# Designing a minibinder against dTDP-4-dehydrorhamnose 3,5-epimerase

The target was dTDP-4-dehydrorhamnose 3,5-epimerase from Actinomycetes: MAQTNNSVSRRGTIRGVHFRDTPPGQAKYVYCAHGALLDVVVDLRVGSPTFGQWDVVRLDSTAMRCVYLAEGLGHAFMALEDGTVMTYLCSTGYEPSAEHGITPLDPELNLPWPSDVEPVLSDKDAAAPTLAQALEAGILPRYEDCLAHYERLRKSEG

The starting binder was: SREELREKLAELRRMAEANGMELEDPAPPFPGLKLVFVFDPNKPFTEEEMPERIRRHFPEILRILR

The predicted pose of the binder on its target:
Amino acid sequence: MAQTNNSVSRRGTIRGVHFRDTPPGQAKYVYCAHGALLDVVVDLRVGSPTFGQWDVVRLDSTAMRCVYLAEGLGHAFMALEDGTVMTYLCSTGYEPSAEHGITPLDPELNLPWPSDVEPVLSDKDAAAPTLAQALEAGILPRYEDCLAHYERLRKSEG
Amino acid sequence: SREELREKLAELRRMAEANGMELEDPAPPFPGLKLVFVFDPNKPFTEEEMPERIRRHFPEILRILR
């Protein structure tokens, strides 16, 4: 475990979709310490049978849920209330040169952001490429490389 | 393999129960890659306790999945 983070967001803030160069990638374990948020996980591994598919979970501080996501996946969230706090652990440390993004508003991804909440994005996330642009640029994790990496992690118990 | 995944999920469920949590049934598209754990709403906890619980719990998830 290399890193613990907290973020505080206003209602409508979207962060992501963020991913890391994989291998080694970054596994995450995430919960909502205050407020409420929608947590989204996207399969960004090129060649995956589920490439471009996603799943969403509501996290809040009353029905406390924690989300684990494996290396090679993209992560995003939208704060549903002002002052929402997301807390998370990462398997690898801070390495900004290995972190990338996909715009969370990509119409091809069609992420399920509530229509009654106006999105607020950082300049970085607002300027992030679409899935198609990221695929063309060759910055996405590759499914076969991810599978080989997961196998190496399993065998490191030797 | 599908059998190995079932065994790992069963172990994760036992680990979750031992720590006052429940592993939600994995859903498509990521049954072995995204997992959701729910803390028992009938057991009190504090905001202070959550960082320590997560720090203990996360390595166990990694160990089981490896």

All structures and binding outcomes here were predictions, untested by experiment.

## The binder's second helix and surrounding contacts

Candidate 1 introduced V38T, E47R and I54S into the starting binder and was predicted to bind better. On the binder's strand, T38 lay against target R65 as valine had. In the second helix, R47 reversed a charge but only grazed target A33 and H34, while the small, polar S54 kept isoleucine's contacts with target Y29, Y31 and L89. Such similar contacts did not explain the gain, and no mutation could be credited alone. This became the running best.

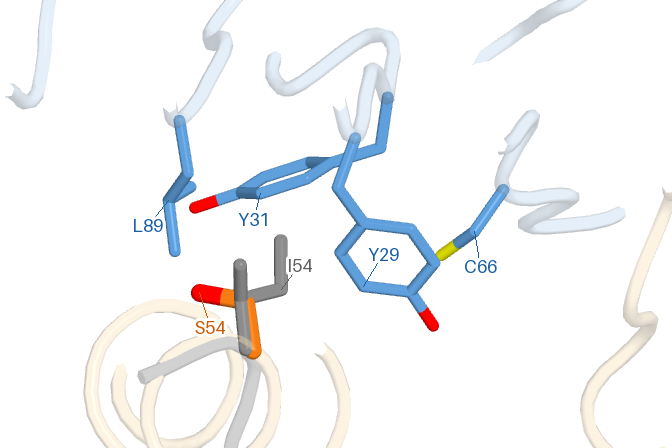
I54S beside target Y29, Y31, C66 and L89, with the old side chain gray, the new one orange and target residues blue. Dashes in these pictures mark polar contacts in a single prediction; the description keeps to bonds found in a majority of the models.

Candidate 2 added F39A, R47Y and R66Q, and came out far behind in the prediction. It had no reliable placement on the target. Previously, F39 had rested on target M64, and the terminal R66 had formed a salt bridge with target E71 while touching L153 and E157. Losing the ring or the charge may have mattered, as may the tyrosine at 47.

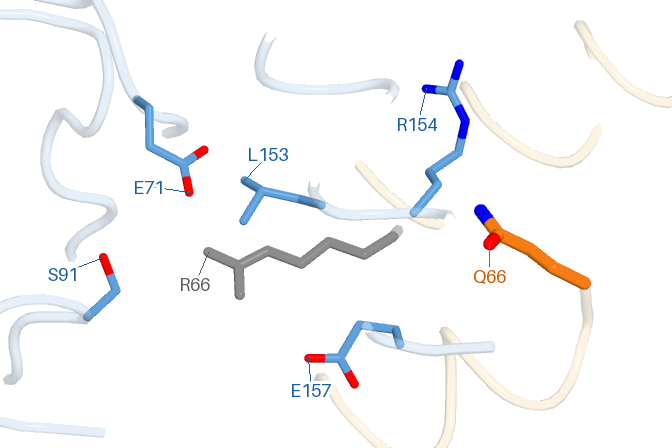
R66Q, superposed on the earlier pose, with target E71, S91, L153, R154 and E157.

Candidate 3, A27K, left predicted binding about the same. Neither residue made a lasting target contact from this loop position, so the added charge apparently found no partner. The running best kept alanine.

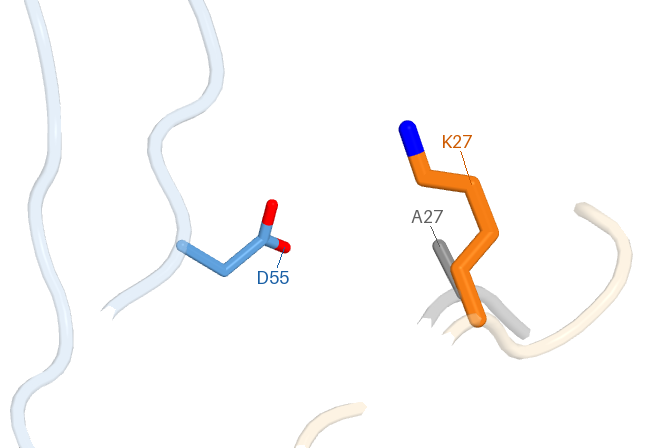
A27K shown with target D55.

Candidate 4 combined T38W, M50F and F58Q, and the modelled interface deteriorated sharply, leaving no trustworthy pose. From the second helix, F58 had covered a broad target patch including Y29, Y68 and L89, which a polar glutamine would probably fill poorly. The larger rings at 38 and 50 might also have crowded target R65, Y31 or M64.

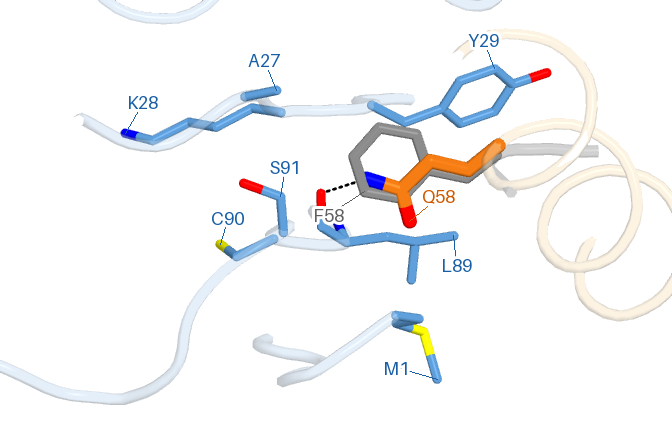
F58Q among target M1, A27, K28, Y29, L89, C90 and S91.

## The paired strand and the helix beside it

Candidate 5, carrying K8R and F37L, came out ahead in the prediction. In the first helix, R8 reached target R154, whereas lysine had made no steady contact, although this brought like charges together. On the strand, L37 gave up the ring's contact with target Y29 but preserved the backbone hydrogen bond to target C66. Elsewhere, binder R47 settled against target S61 and hydrogen-bonded to its backbone. A subtle repositioning may have helped, but the mutations were not tested separately. Both joined the running best.

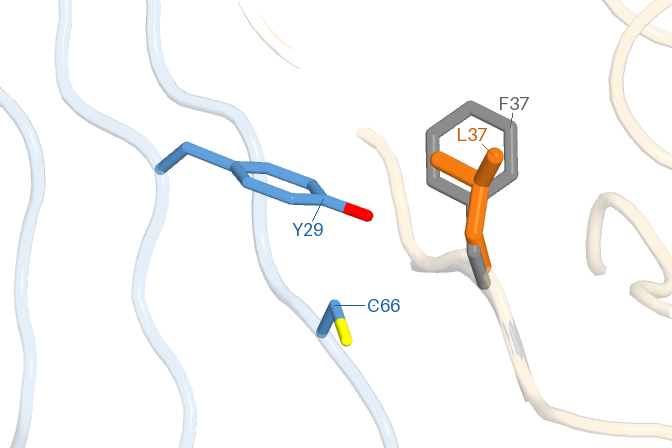
F37L next to target Y29 and C66.

Candidate 6, H57N, was predicted to bind far worse. In the running best, this helical histidine had no persistent target contact. Asparagine touched target Y29, while binder R8 lost its contact with target R154. These modest changes did not account for so large a drop.

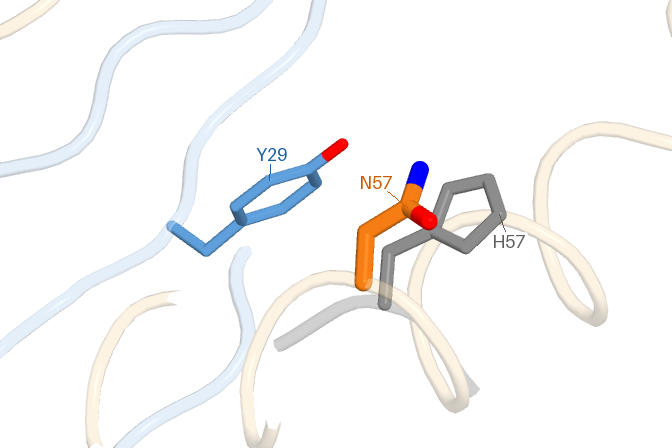
H57N beside target Y29.

With V36Y, L37Y and L62F, candidate 7 fell far behind in the prediction and could not be placed with confidence. V36 had leaned on target R65, L37 had paired with the backbone of target C66, and L62 had only brushed target A27, Y68 and S91. Every replacement was a larger aromatic residue, so crowding was a plausible cause.

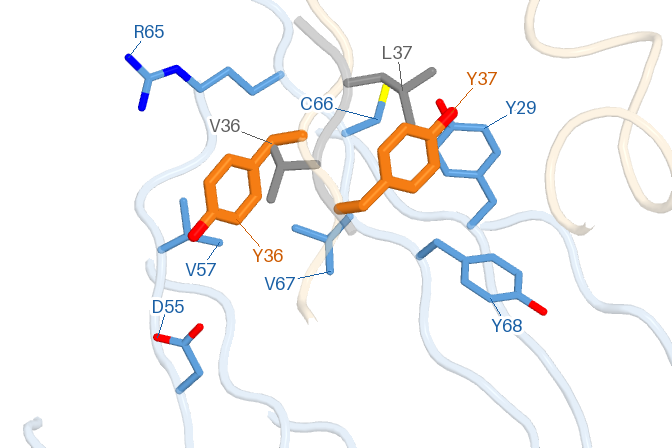
V36Y and L37Y with target Y29, D55, V57 and R65 through Y68.

Candidate 8 carried R47V, S54T and F58M, and predicted binding was much worse, with no dependable pose. Valine could not supply R47's side-chain hydrogen bond to target S61. Threonine added a branch near target Y29, Y31 and L89, and flexible methionine replaced the broad, flat ring of F58. Any of these could have contributed.

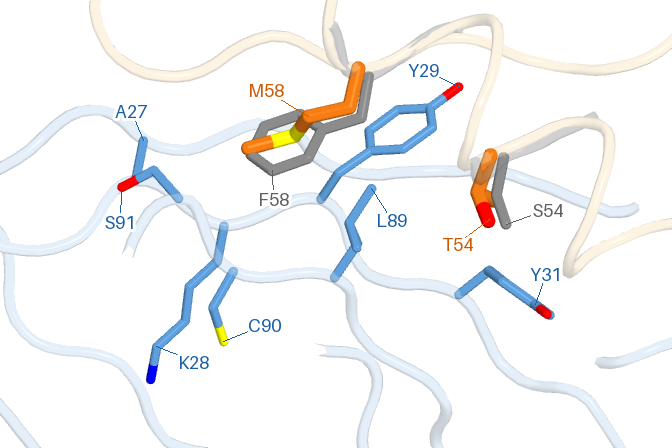
F58M and S54T among target A27, K28, Y29, Y31, L89, C90 and S91.

Candidate 9 made the single mutation L35W, and the modelled interface deteriorated severely. L35 had both hydrogen-bonded to the backbone of target Y68 and nestled against that residue. The variant's position was uncertain, but the bulky indole probably did not fit where the binder and target strands paired.

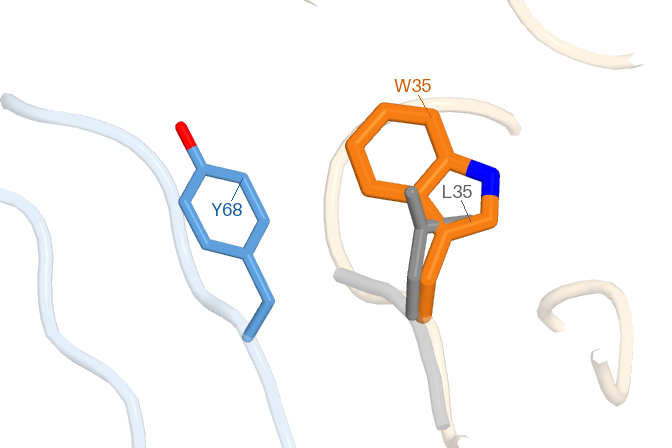
L35W beside target Y68.

Candidate 10, K34Y, came out far behind in the prediction. From the strand, K34 had formed a salt bridge with target D55 and lain against target V41 and V67. Tyrosine kept that packing, reached target V57 and hydrogen-bonded to target D39, but the salt bridge disappeared. Binder P29 and L33 also lost touch with target W54 and Y150, respectively. The new contacts apparently could not make up for the charge pair and the loop's fit.

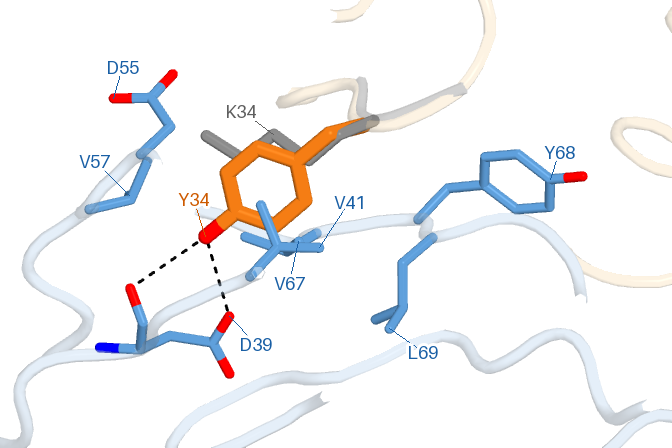
K34Y with target D39, V41, D55, V57 and V67.

## The loop before the strand and other flanking contacts

Candidate 11, L33T, was predicted to bind much worse and found no convincing pose. In the loop, L33 had made a backbone hydrogen bond to target A70 and packed against target A70 and Y150. Threonine, shorter and more polar, was probably a poor match for this hydrophobic spot.

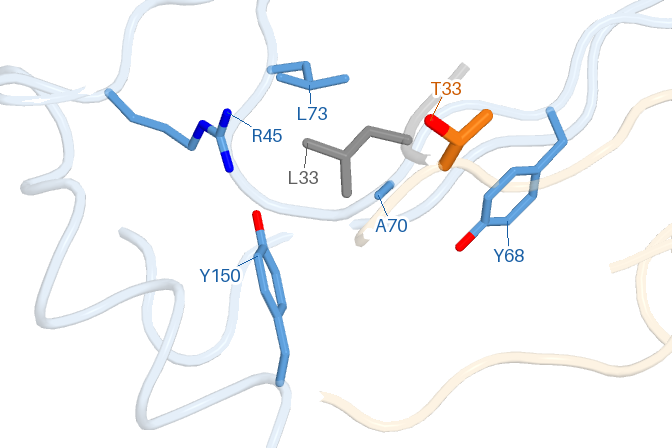
L33T, overlaid on the earlier pose, with target R45, Y68, A70, L73 and Y150.

Candidate 12 brought together F30Y, L35T and R55K, and the modelled interface deteriorated greatly, leaving the binder's placement unresolved. F30 had sat against target V41, D43, W54 and D55, L35 against target Y68, and R55 against target M1. Adding hydroxyl groups at the hydrophobic positions 30 and 35 may have been costly, since buried hydroxyls need partners, though no mutation was isolated.

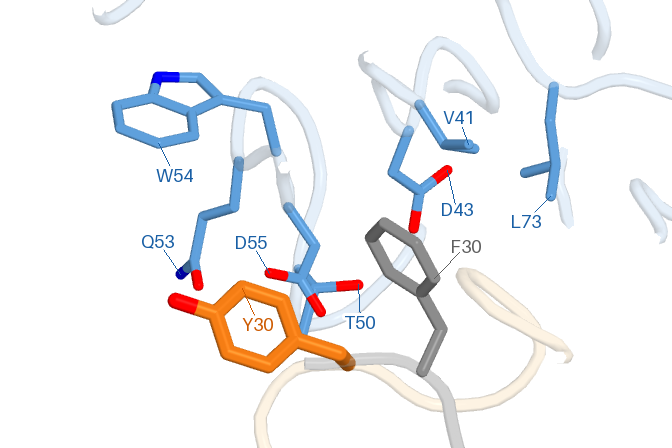
F30Y among target V41, D43, T50, Q53, W54, D55 and L73.

Candidate 13, R63P, ended far behind in the prediction, without a credible pose. R63 had only skimmed target E157, so that contact seemed an unlikely explanation. Proline lacks the backbone amide hydrogen used in helical bonding, and it may have distorted the end of the second helix.

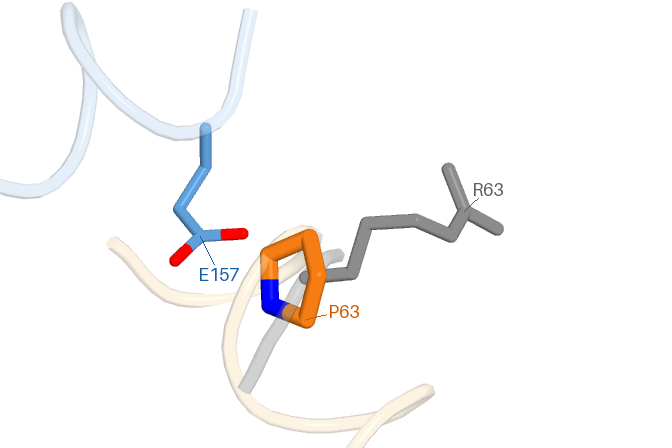
R63P near target E157.

Candidate 14, L33A, was predicted to bind worse. The backbone hydrogen bond to target A70 survived, but packing against target A70 and Y150 was lost, as was binder P29's contact with target W54. This suggested that leucine's reach mattered. Yet alanine cost less than the larger threonine, so threonine's polarity or branching probably carried an extra penalty.

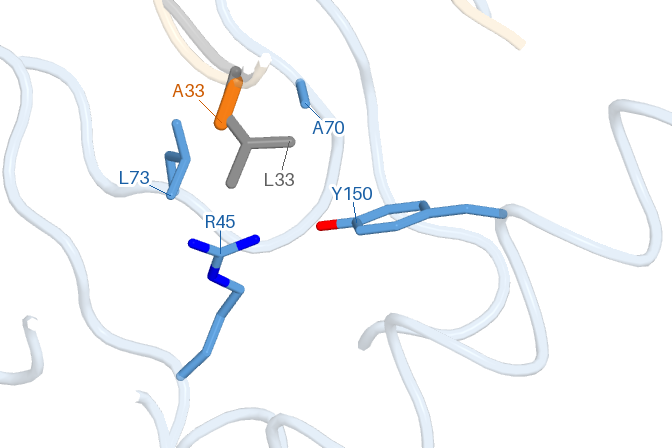
L33A with target R45, A70, L73 and Y150.

In candidate 15, G32E, the modelled interface improved. Neither glycine nor glutamate made a steady target contact, but nearby binder P29 gained contact with target D55, and binder L33 with target L73. Replacing a flexible glycine may have steadied the loop in a better-fitting shape. Binder R8 stopped packing against target R154, suggesting that this contact was dispensable. G32E was carried into the running best.

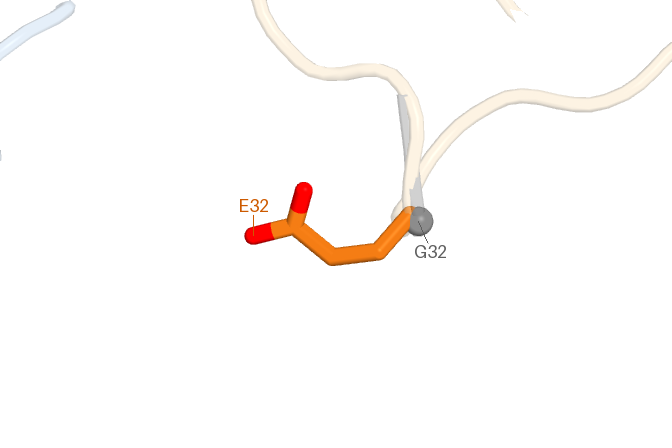
G32E in the binder, with no target residue near enough to draw.

Candidate 16, K34I, was predicted to bind far worse. Isoleucine still touched target V41 but lost target V67 and the salt bridge to D55. The loop's contacts shifted too: P29 left target W54 and D55, and F30 exchanged target V41 for T50 and Q53. Both an aromatic and an aliphatic replacement had now fared badly, pointing to lysine's charge as the likely requirement.

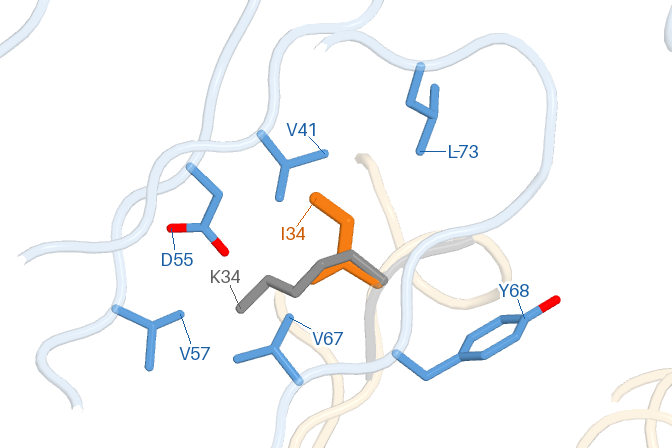
K34I with target V41, D55, V57, V67, Y68 and L73.

Candidate 17 combined L33V, R47K and L65K, and came out far behind in the prediction, with no reliable arrangement of the complex. Valine shortened the side chain that had reached target A70, L73 and Y150. K47 replaced the arginine bonded to target S61, and K65 put a charge where leucine had met target Y68. Their separate effects remained unknown.

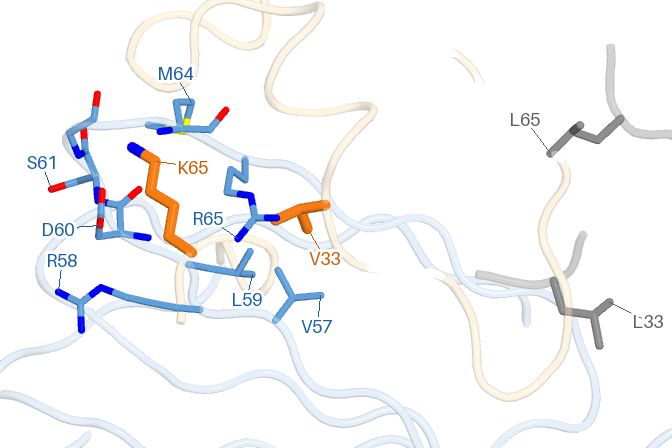
L33V and L65K, superposed on the earlier pose, with target V57 through T62, M64 and R65.

## The interface as a whole

The overall best was candidate 15, which carried K8R, G32E, F37L, V38T, E47R and I54S. It had a confidently modelled interface and was predicted to bind far better than the starting design.

Its sequence was: SREELRERLAELRRMAEANGMELEDPAPPFPELKLVLTFDPNKPFTREEMPERSRRHFPEILRILR

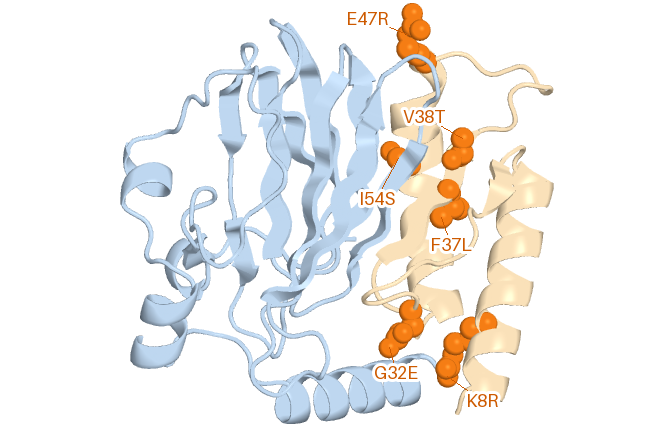
The final complex, with the target pale blue, the binder pale orange and side chains that differ from the start as orange spheres.

The predictions favored a binder that paired its backbone with the target's, through binder positions 33, 35 and 37 and target A70, Y68 and C66. Single mutations gave the clearest preferences: leucine at 33 for hydrophobic reach, lysine at 34 opposite target D55, and leucine rather than tryptophan at 35. In the preceding loop, P29 and F30 covered the area around target W54, and glutamate was preferred to glycine at 32.

On the second helix, the best model placed aromatic F58 on the patch around target Y29 and L89, hydrophobic M50 against target Y31 and M64, and aliphatic I61 and L65 against target Y68. Binder R47 and R66 added polar links to target S61 and E71. These preferences were less certain, resting on contacts and combined mutations.

The predictions disfavored removing the charge at 34, shortening 33, adding bulky aromatics along the strand, and placing asparagine at 57 or proline at 63. Overall, they favored a closely fitting strand and loop with the salt bridge to target D55 intact, even over a variant that made additional contacts.